# Substitutions in a nanobody against a PspA-associated domain-containing protein

The target was a PspA-associated domain-containing protein, possibly a single domain of it. The modelled site consisted mostly of loops, with parts of strands and helices, and mixed hydrophobic patches with acidic side chains and exposed backbone.

Target sequence: MIVRIFGDQQYRLDDDRHGPLNELDDAVVTAVERGDQAGYRERFDALLAFVRSNGTPLADDELIGSDVLLPPDDLTFDEAGREFNGEGLVPDPADA

Starting nanobody (VHH) sequence: EVQLVESGGGLVQPGGSLRLSCAASGFPIRRLLMAWFRQAPGKEREFVAESNKLGFTVYGASVVGRFTMSRDDSKNTVYLQMNSLRAEDTAVYYCAAVARDSSGGFVRYWGQGTLVTVSS

Backbone model:
Amino acid sequence: MIVRIFGDQQYRLDDDRHGPLNELDDAVVTAVERGDQAGYRERFDALLAFVRSNGTPLADDELIGSDVLLPPDDLTFDEAGREFNGEGLVPDPADA
Amino acid sequence: EVQLVESGGGLVQPGGSLRLSCAASGFPIRRLLMAWFRQAPGKEREFVAESNKLGFTVYGASVVGRFTMSRDDSKNTVYLQMNSLRAEDTAVYYCAAVARDSSGGFVRYWGQGTLVTVSS
Repeated sequence: MIVRIFGDQQYRLDDDRHGPLNELDDAVVTAVERGDQAGYRERFDALLAFVRSNGTPLADDELIGSDVLLPPDDLTFDEAGREFNGEGLVPDPADA
Repeated sequence: EVQLVESGGGLVQPGGSLRLSCAASGFPIRRLLMAWFRQAPGKEREFVAESNKLGFTVYGASVVGRFTMSRDDSKNTVYLQMNSLRAEDTAVYYCAAVARDSSGGFVRYWGQGTLVTVSS
């Protein structure tokens, strides 16, 4: 899978990493829904660190489409609260 | 399932502009990663732009500064405003959407494409 962090790089992650990625995303959403500002900061930092440590950066000349586009490191708790509103950062299941 | 239908392609002179539309049905685009790709004759499909659920948008190097992607969640539609068009922008333009499948992996949906021809 291909994960981009806005203002940073694209990363290639093994497809078996989508489970852990989704769990970290859910943890961010939960912190936002509970109004937990410190928990949000810690969990969003952990999400980005997971991508950076488990991913292989793509070269600048390998600009390809992403499966996930994550917001930048400096997304504030207030901004996250307005944007997430019960929905995660990864694309949702398409229920037909 | 997500269904995507592109429109707005056509013939335009170099330096001209076009606005492409991609109407989605079957699922709200506000929950998806939306993207534009293009494929010129005899070439591989090329990334043009992508925009996430929060509106953060990334462009391919060949189009940055000339193309603008936008989303209208109320119309379930994405747009590609193409300015300062060049002959090398001639391609079939495809809308795409990324969702999770039932296993938590990712699946990409594609439109049928709309042809843009830049020629004098």

All structures and binding outcomes were computed, not measured. Numbering is sequential along each chain and follows no antibody scheme. Each candidate was built on and compared with the reference, the best design up to that point.

## Gly105→Thr

Gly105→Thr in CDR3 left predicted binding essentially unchanged and was not kept. Glycine had only grazed target His18, and threonine found no stable partner.

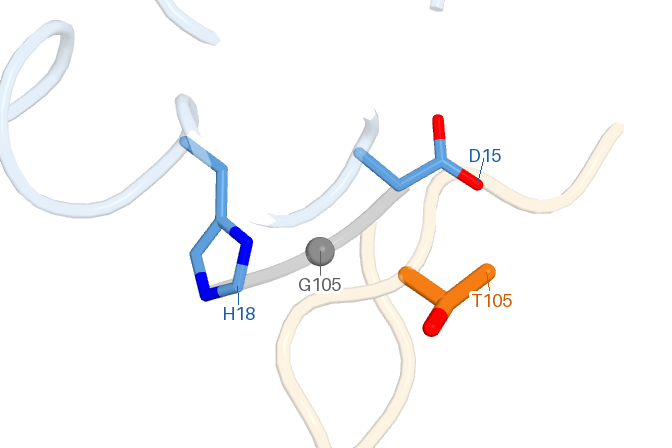
Gly105→Thr near target Asp15 and His18, with the old residue in gray, the new one in orange and target residues in blue. Throughout, dashed lines are the polar contacts of just the one model drawn; only those that persist from model to model count as bonds in the text.

## Arg30→Lys and Leu33→Pro

Together, Arg30→Lys and Leu33→Pro in CDR1 were predicted to impair binding and were dropped. Lysine lost the salt bridge to target Glu87. Leucine had lain along target Ser66 to Leu69, whereas proline reached only Leu69. Binder Arg31 also lost its backbone hydrogen bond to target Asp92, possibly because proline constrained the loop.

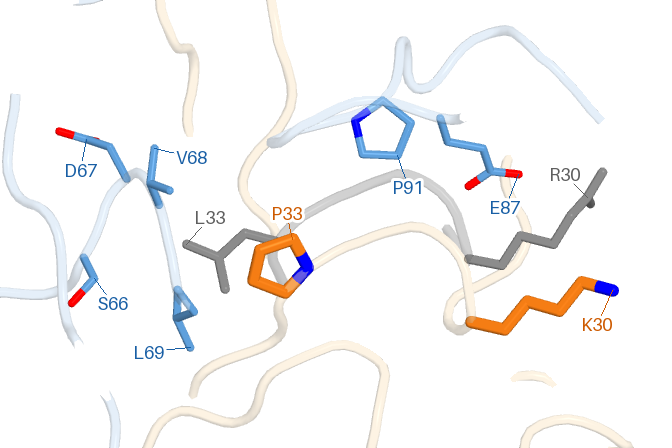
Leu33→Pro and Arg30→Lys with target Ser66 to Leu69, Glu87 and Pro91.

## Arg30→Lys

Alone, Arg30→Lys ranked about level with the reference, which stayed in place. The salt bridge to target Glu87 again disappeared, suggesting that it was dispensable and that proline had caused the preceding decline.

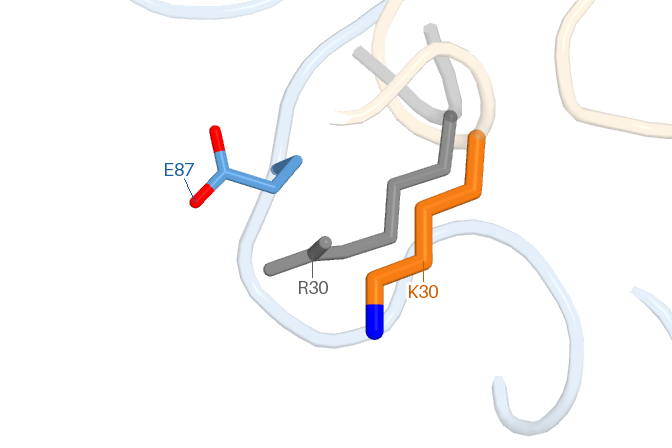
Arg30→Lys beside target Glu87.

## Leu54→Phe

Leu54→Phe in CDR2 made little difference to expected affinity and was not adopted. The ring retained leucine's contacts with target Glu83, Phe84 and Leu89, but not Pro71. This largely hydrophobic patch apparently accepted either nonpolar side chain.

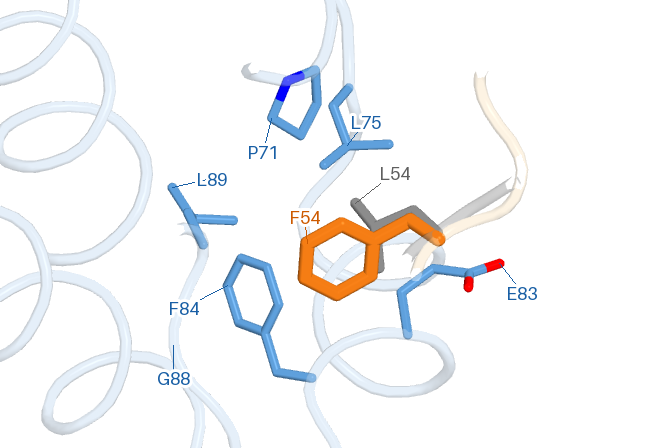
Leu54→Phe among target Pro71, Glu83, Phe84 and Leu89.

## Leu33→Thr, Ser51→Asp and Phe56→Trp

The candidate combining Leu33→Thr in CDR1 with Ser51→Asp and Phe56→Trp in CDR2 ranked far lower and was discarded. Threonine exchanged leucine's broad packing for a hydrogen bond to the backbone of target Asp67. Tryptophan kept target Phe6, Pro71 and Pro72 but lost Leu75, while position 51 remained marginal to target Leu69. Lost packing or the new charge could have been responsible.

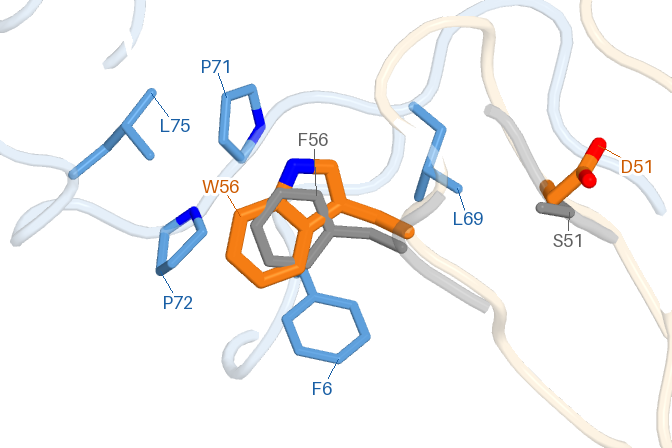
Phe56→Trp and Ser51→Asp with target Phe6, Leu69, Pro71, Pro72 and Leu75.

## Arg31→His, Leu32→Asn and Thr57→Leu

Arg31→His and Leu32→Asn in CDR1, with Thr57→Leu in CDR2, were expected to reduce affinity and were not retained. Arginine had held target Asp92 through a salt bridge and a backbone hydrogen bond. The shorter, mostly neutral histidine bonded to target Glu87 instead. Positions 32 and 57 stayed peripheral, making the loss at Asp92 a plausible but unisolated cause.

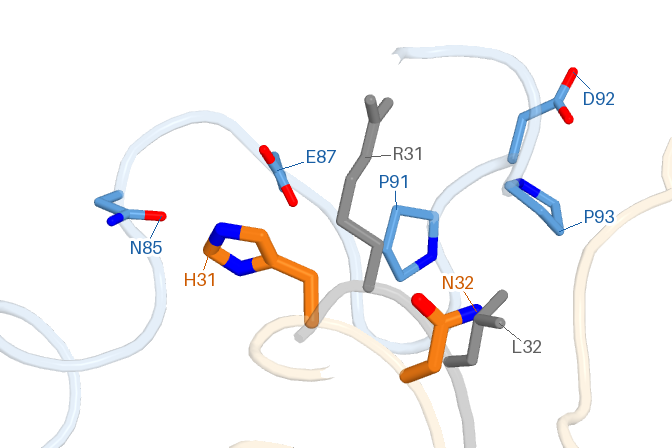
Arg31→His and Leu32→Asn near target Glu87, Pro91 and Asp92.

## Glu50→Leu, Leu54→Thr and Phe106→Ile

Glu50→Leu and Leu54→Thr in CDR2, with Phe106→Ile in CDR3, were predicted to impair binding severely and were rejected. The candidate could not be placed reliably on the target, so its contacts were unknown. In the reference, Glu50 had formed a salt bridge with target Arg4 and hydrogen bonds with Ser66, which a leucine side chain cannot supply. The other substitutions altered two separate hydrophobic contact areas.

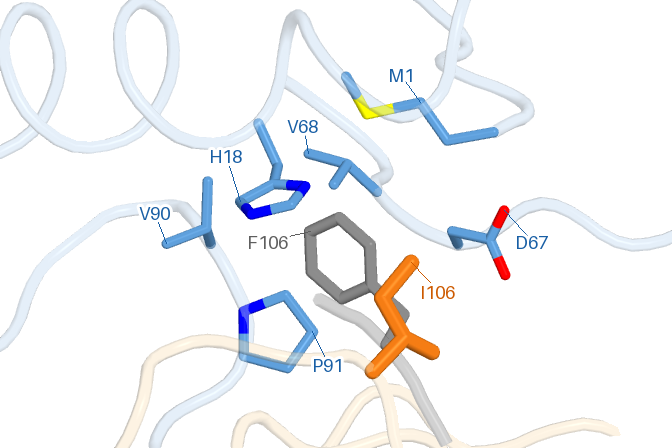
Phe106→Ile laid onto the earlier design's pose, near target Met1, Val68, Val90 and Pro91.

## Val98→Ile

With Val98→Ile in CDR3, the ranking hardly moved and the reference stood. Isoleucine kept contact with target Asp67 but lost Pro91, while binder Arg108 gained a hydrogen bond to the backbone of target Gly65.

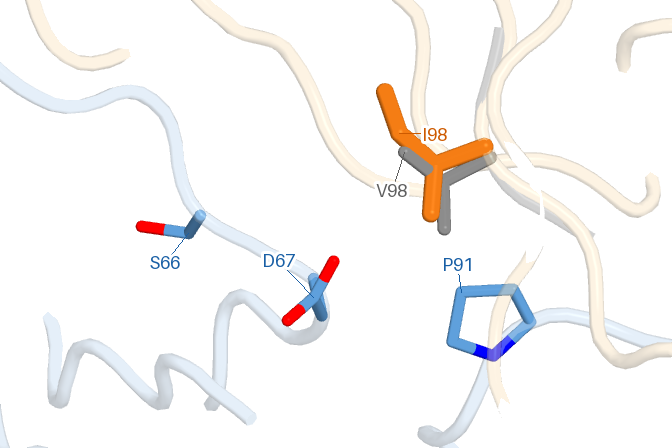
Val98→Ile beside target Ser66, Asp67 and Pro91.

## Val58→Tyr, Ser102→Pro and Gly104→Thr

Val58→Tyr in CDR2, with Ser102→Pro and Gly104→Thr in CDR3, was predicted to improve binding, and all three entered the reference. Tyrosine rested against target Arg4, giving up valine's contacts with Phe6 and Leu69. Position 102 gained a backbone hydrogen bond to target His18, while position 104 lost one to target Asn22. Proline may have stiffened the loop, but the contacts did not clearly explain the gain.

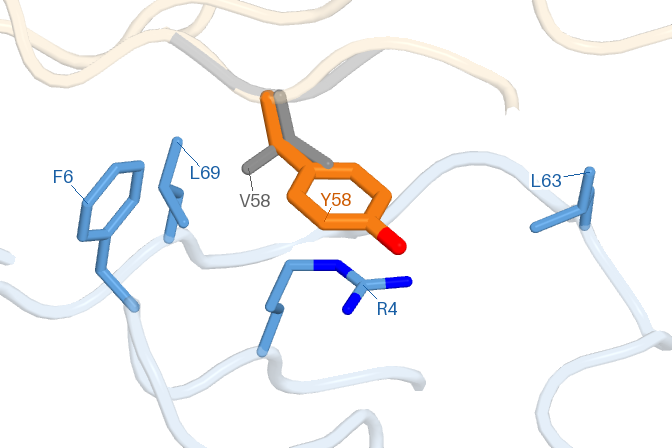
Val58→Tyr with target Arg4, Phe6, Leu63 and Leu69.

## Pro28→Ser and Ile29→Val

The CDR1 pair Pro28→Ser and Ile29→Val ranked higher and was carried forward. Neither position engaged the target steadily, before or after. Elsewhere, binder Leu32 gained packing against target Asp92, and binder Phe47 a backbone hydrogen bond with target Leu63, while binder Phe27 lost target Asp92 and Pro93. The benefit was probably indirect, perhaps through loop shape.

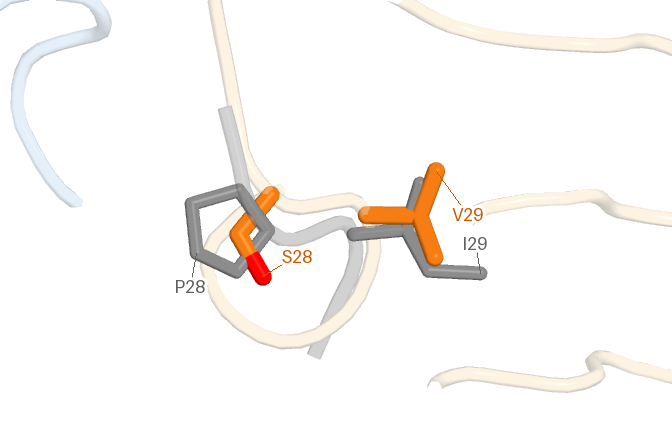
Pro28→Ser and Ile29→Val, with no target residue close enough to be drawn.

## Arg100→Asn

Arg100→Asn in CDR3 was expected to enhance affinity and joined the reference. Arginine had lain against target Asp92 and Pro93, with a backbone hydrogen bond to Asp92. Asparagine preserved that bond and added others to target His18, Asn22 and the Pro91 backbone. Its short amide, both a donor and an acceptor, appeared to suit these closely spaced polar groups.

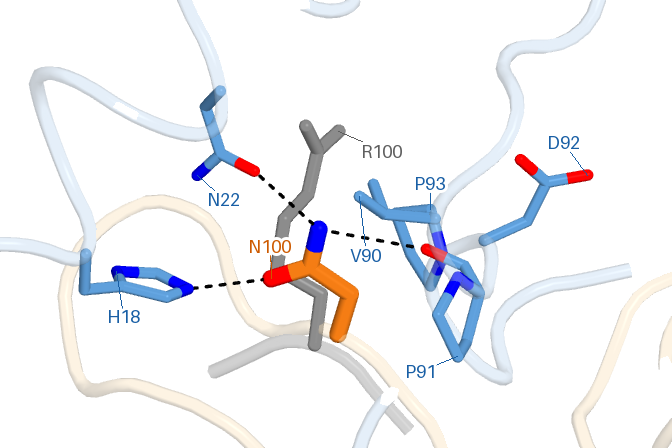
Arg100→Asn among target His18, Asn22 and Val90 to Pro93.

## Arg30→Tyr and Phe106→Tyr

Arg30→Tyr in CDR1 with Phe106→Tyr in CDR3 ranked lower and was set aside. Position 30 lost its salt bridge to target Glu87. Tyr106 hydrogen-bonded to target Asp67 but gave up Leu21, Val68 and Val90, and binder Arg31 disengaged from target Asp92. The hydroxyl may have fitted poorly in nonpolar surroundings, although its effect was not isolated.

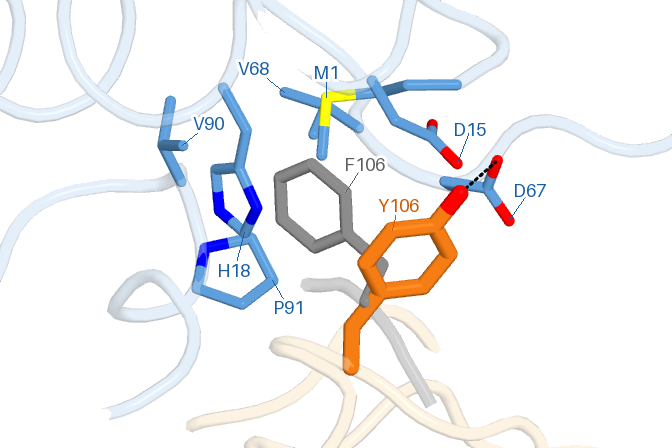
Phe106→Tyr with target Met1, His18, Asp67, Val68, Val90 and Pro91.

## Leu33→Asn and Leu54→Tyr

Leu33→Asn in CDR1 and Leu54→Tyr in CDR2 were expected to reduce affinity sharply, and neither was kept. Asparagine traded packing along target Ser66 to Val68 for a bond to the Asp67 backbone and contact with Pro91. Tyrosine lost target Pro71 but reached Leu89 and bonded to the Gly88 backbone. The new hydrogen bonds apparently did not compensate for replacing both leucines.

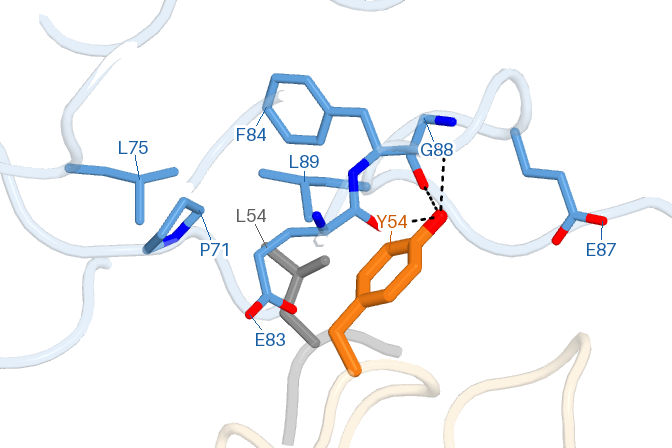
Leu54→Tyr near target Pro71, Glu83, Phe84, Gly88 and Leu89.

## Phe106→His

Phe106→His in CDR3 ranked far lower, leaving the reference unchanged. Histidine retained target Met1 and Asp67 but lost His18, Leu21, Val68, Val90 and Pro91. Binder Arg31 also lost its backbone bond to target Asp92. This single substitution suggested that a smaller, more polar ring could not fill the hydrophobic pocket.

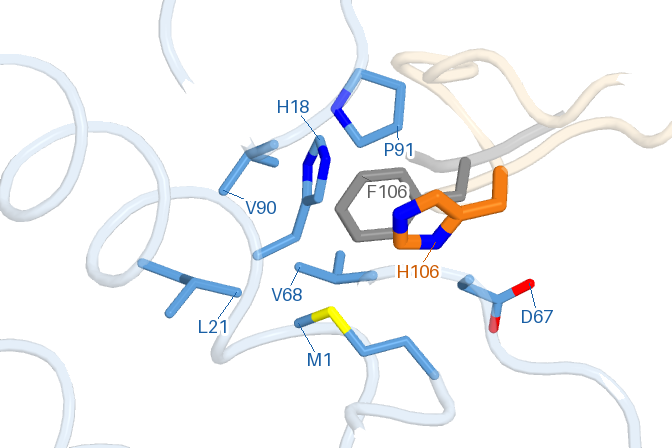
Phe106→His among target Met1, Leu21, Asp67, Val68, Val90 and Pro91.

## Asn52→Trp, Phe56→Trp and Asp101→Asn

Combining Asn52→Trp and Phe56→Trp in CDR2 with Asp101→Asn in CDR3 was predicted to impair binding greatly, and the candidate was dropped. Trp52 reached target Leu89 to Pro91 but lost asparagine's bond to the Leu69 backbone. Trp56 exchanged target Pro72 for Glu83 and Phe84, and position 101 remained peripheral. Binder Lys53 lost its bonds to the backbone of target Gly88 and Val90, suggesting that the bulky rings displaced CDR2.

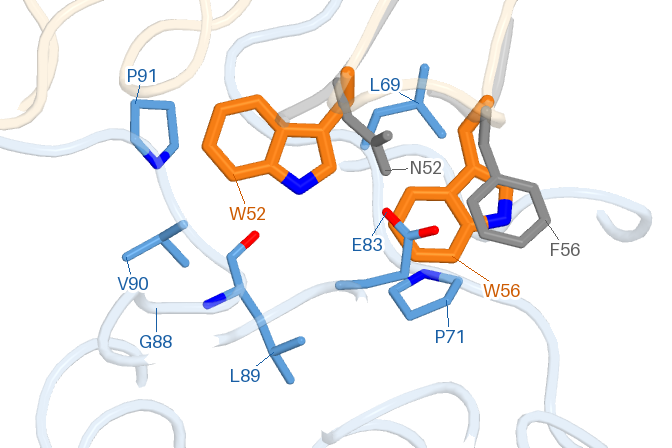
Phe56→Trp and Asn52→Trp with target Leu69, Pro71, Glu83 and Gly88 to Pro91.

## Arg30→Met and Asn52→Asp

Arg30→Met in CDR1 with Asn52→Asp in CDR2 was expected to reduce affinity and was not adopted. Methionine lost the salt bridge to target Glu87, which had earlier seemed dispensable. Aspartate still touched target Leu69 but no longer bonded to its backbone, perhaps because a carboxylate cannot donate a hydrogen bond.

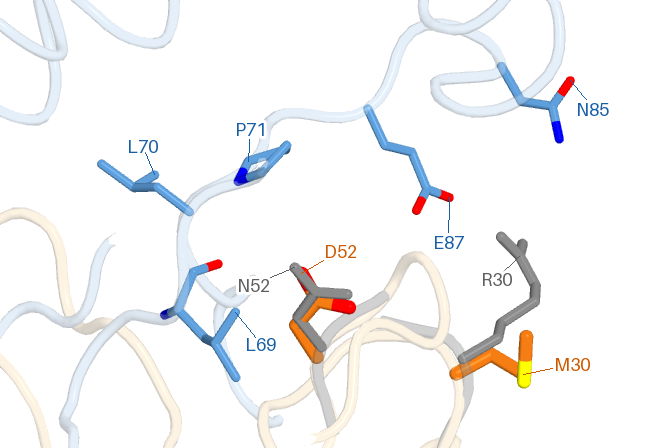
Asn52→Asp and Arg30→Met near target Leu69, Pro71 and Glu87.

## Leu54→Ala

Leu54→Ala in CDR2 ranked lower and was not kept. Leucine had covered target Pro71, Glu83 and Phe84, whereas alanine reached only Glu83. Given the earlier tolerance of phenylalanine, this patch seemed to need nonpolar bulk.

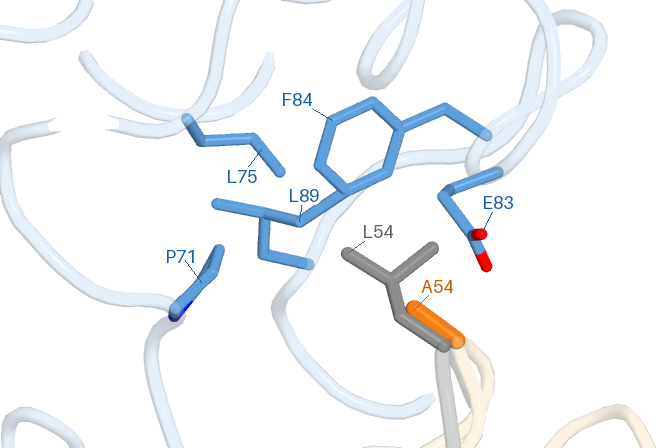
Leu54→Ala with target Pro71, Glu83, Phe84 and Leu89.

## The final design

The best design carried Pro28→Ser, Ile29→Val, Val58→Tyr, Arg100→Asn, Ser102→Pro and Gly104→Thr. It ranked far higher than the starting nanobody, and its interface was predicted with confidence.

Final sequence: EVQLVESGGGLVQPGGSLRLSCAASGFSVRRLLMAWFRQAPGKEREFVAESNKLGFTYYGASVVGRFTMSRDDSKNTVYLQMNSLRAEDTAVYYCAAVANDPSTGFVRYWGQGTLVTVSS

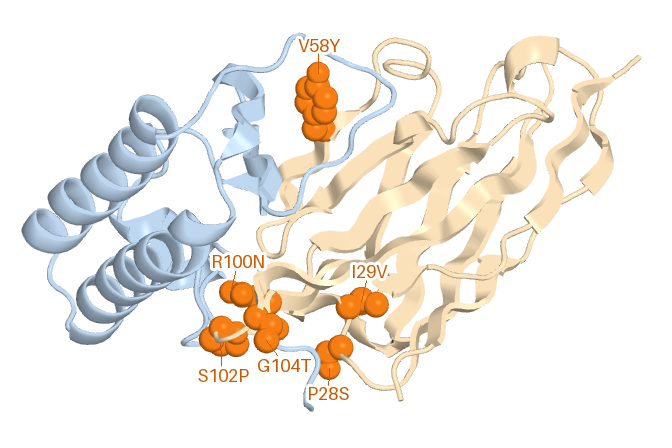
The final complex, with the target in pale blue, the binder in pale orange and side chains that differ from the start as orange spheres.

## What the predictions favored

In CDR3, the predictions favored binder Phe106 in the pocket lined by target Met1, Leu21, Val68, Val90 and Pro91, and a short amide at binder position 100 linking target His18, Asn22 and Pro91. In CDR2, they favored leucine or phenylalanine at position 54, against target Phe84. Single substitutions supported all three preferences.

Evidence from combined substitutions was less direct. It favored keeping binder Leu33 and Phe56 for nonpolar packing, Arg31 for pairing with target Asp92, and binder Glu50 and Asn52 for hydrogen bonds to target Ser66 and Leu69. Binder positions 30, 98 and 105 tolerated modest changes without benefit.

The predictions disfavored shrinking the hydrophobic anchors or making them polar, even where a new hydrogen bond formed. They also weighed against proline at binder position 33 and against crowding CDR2 with tryptophans.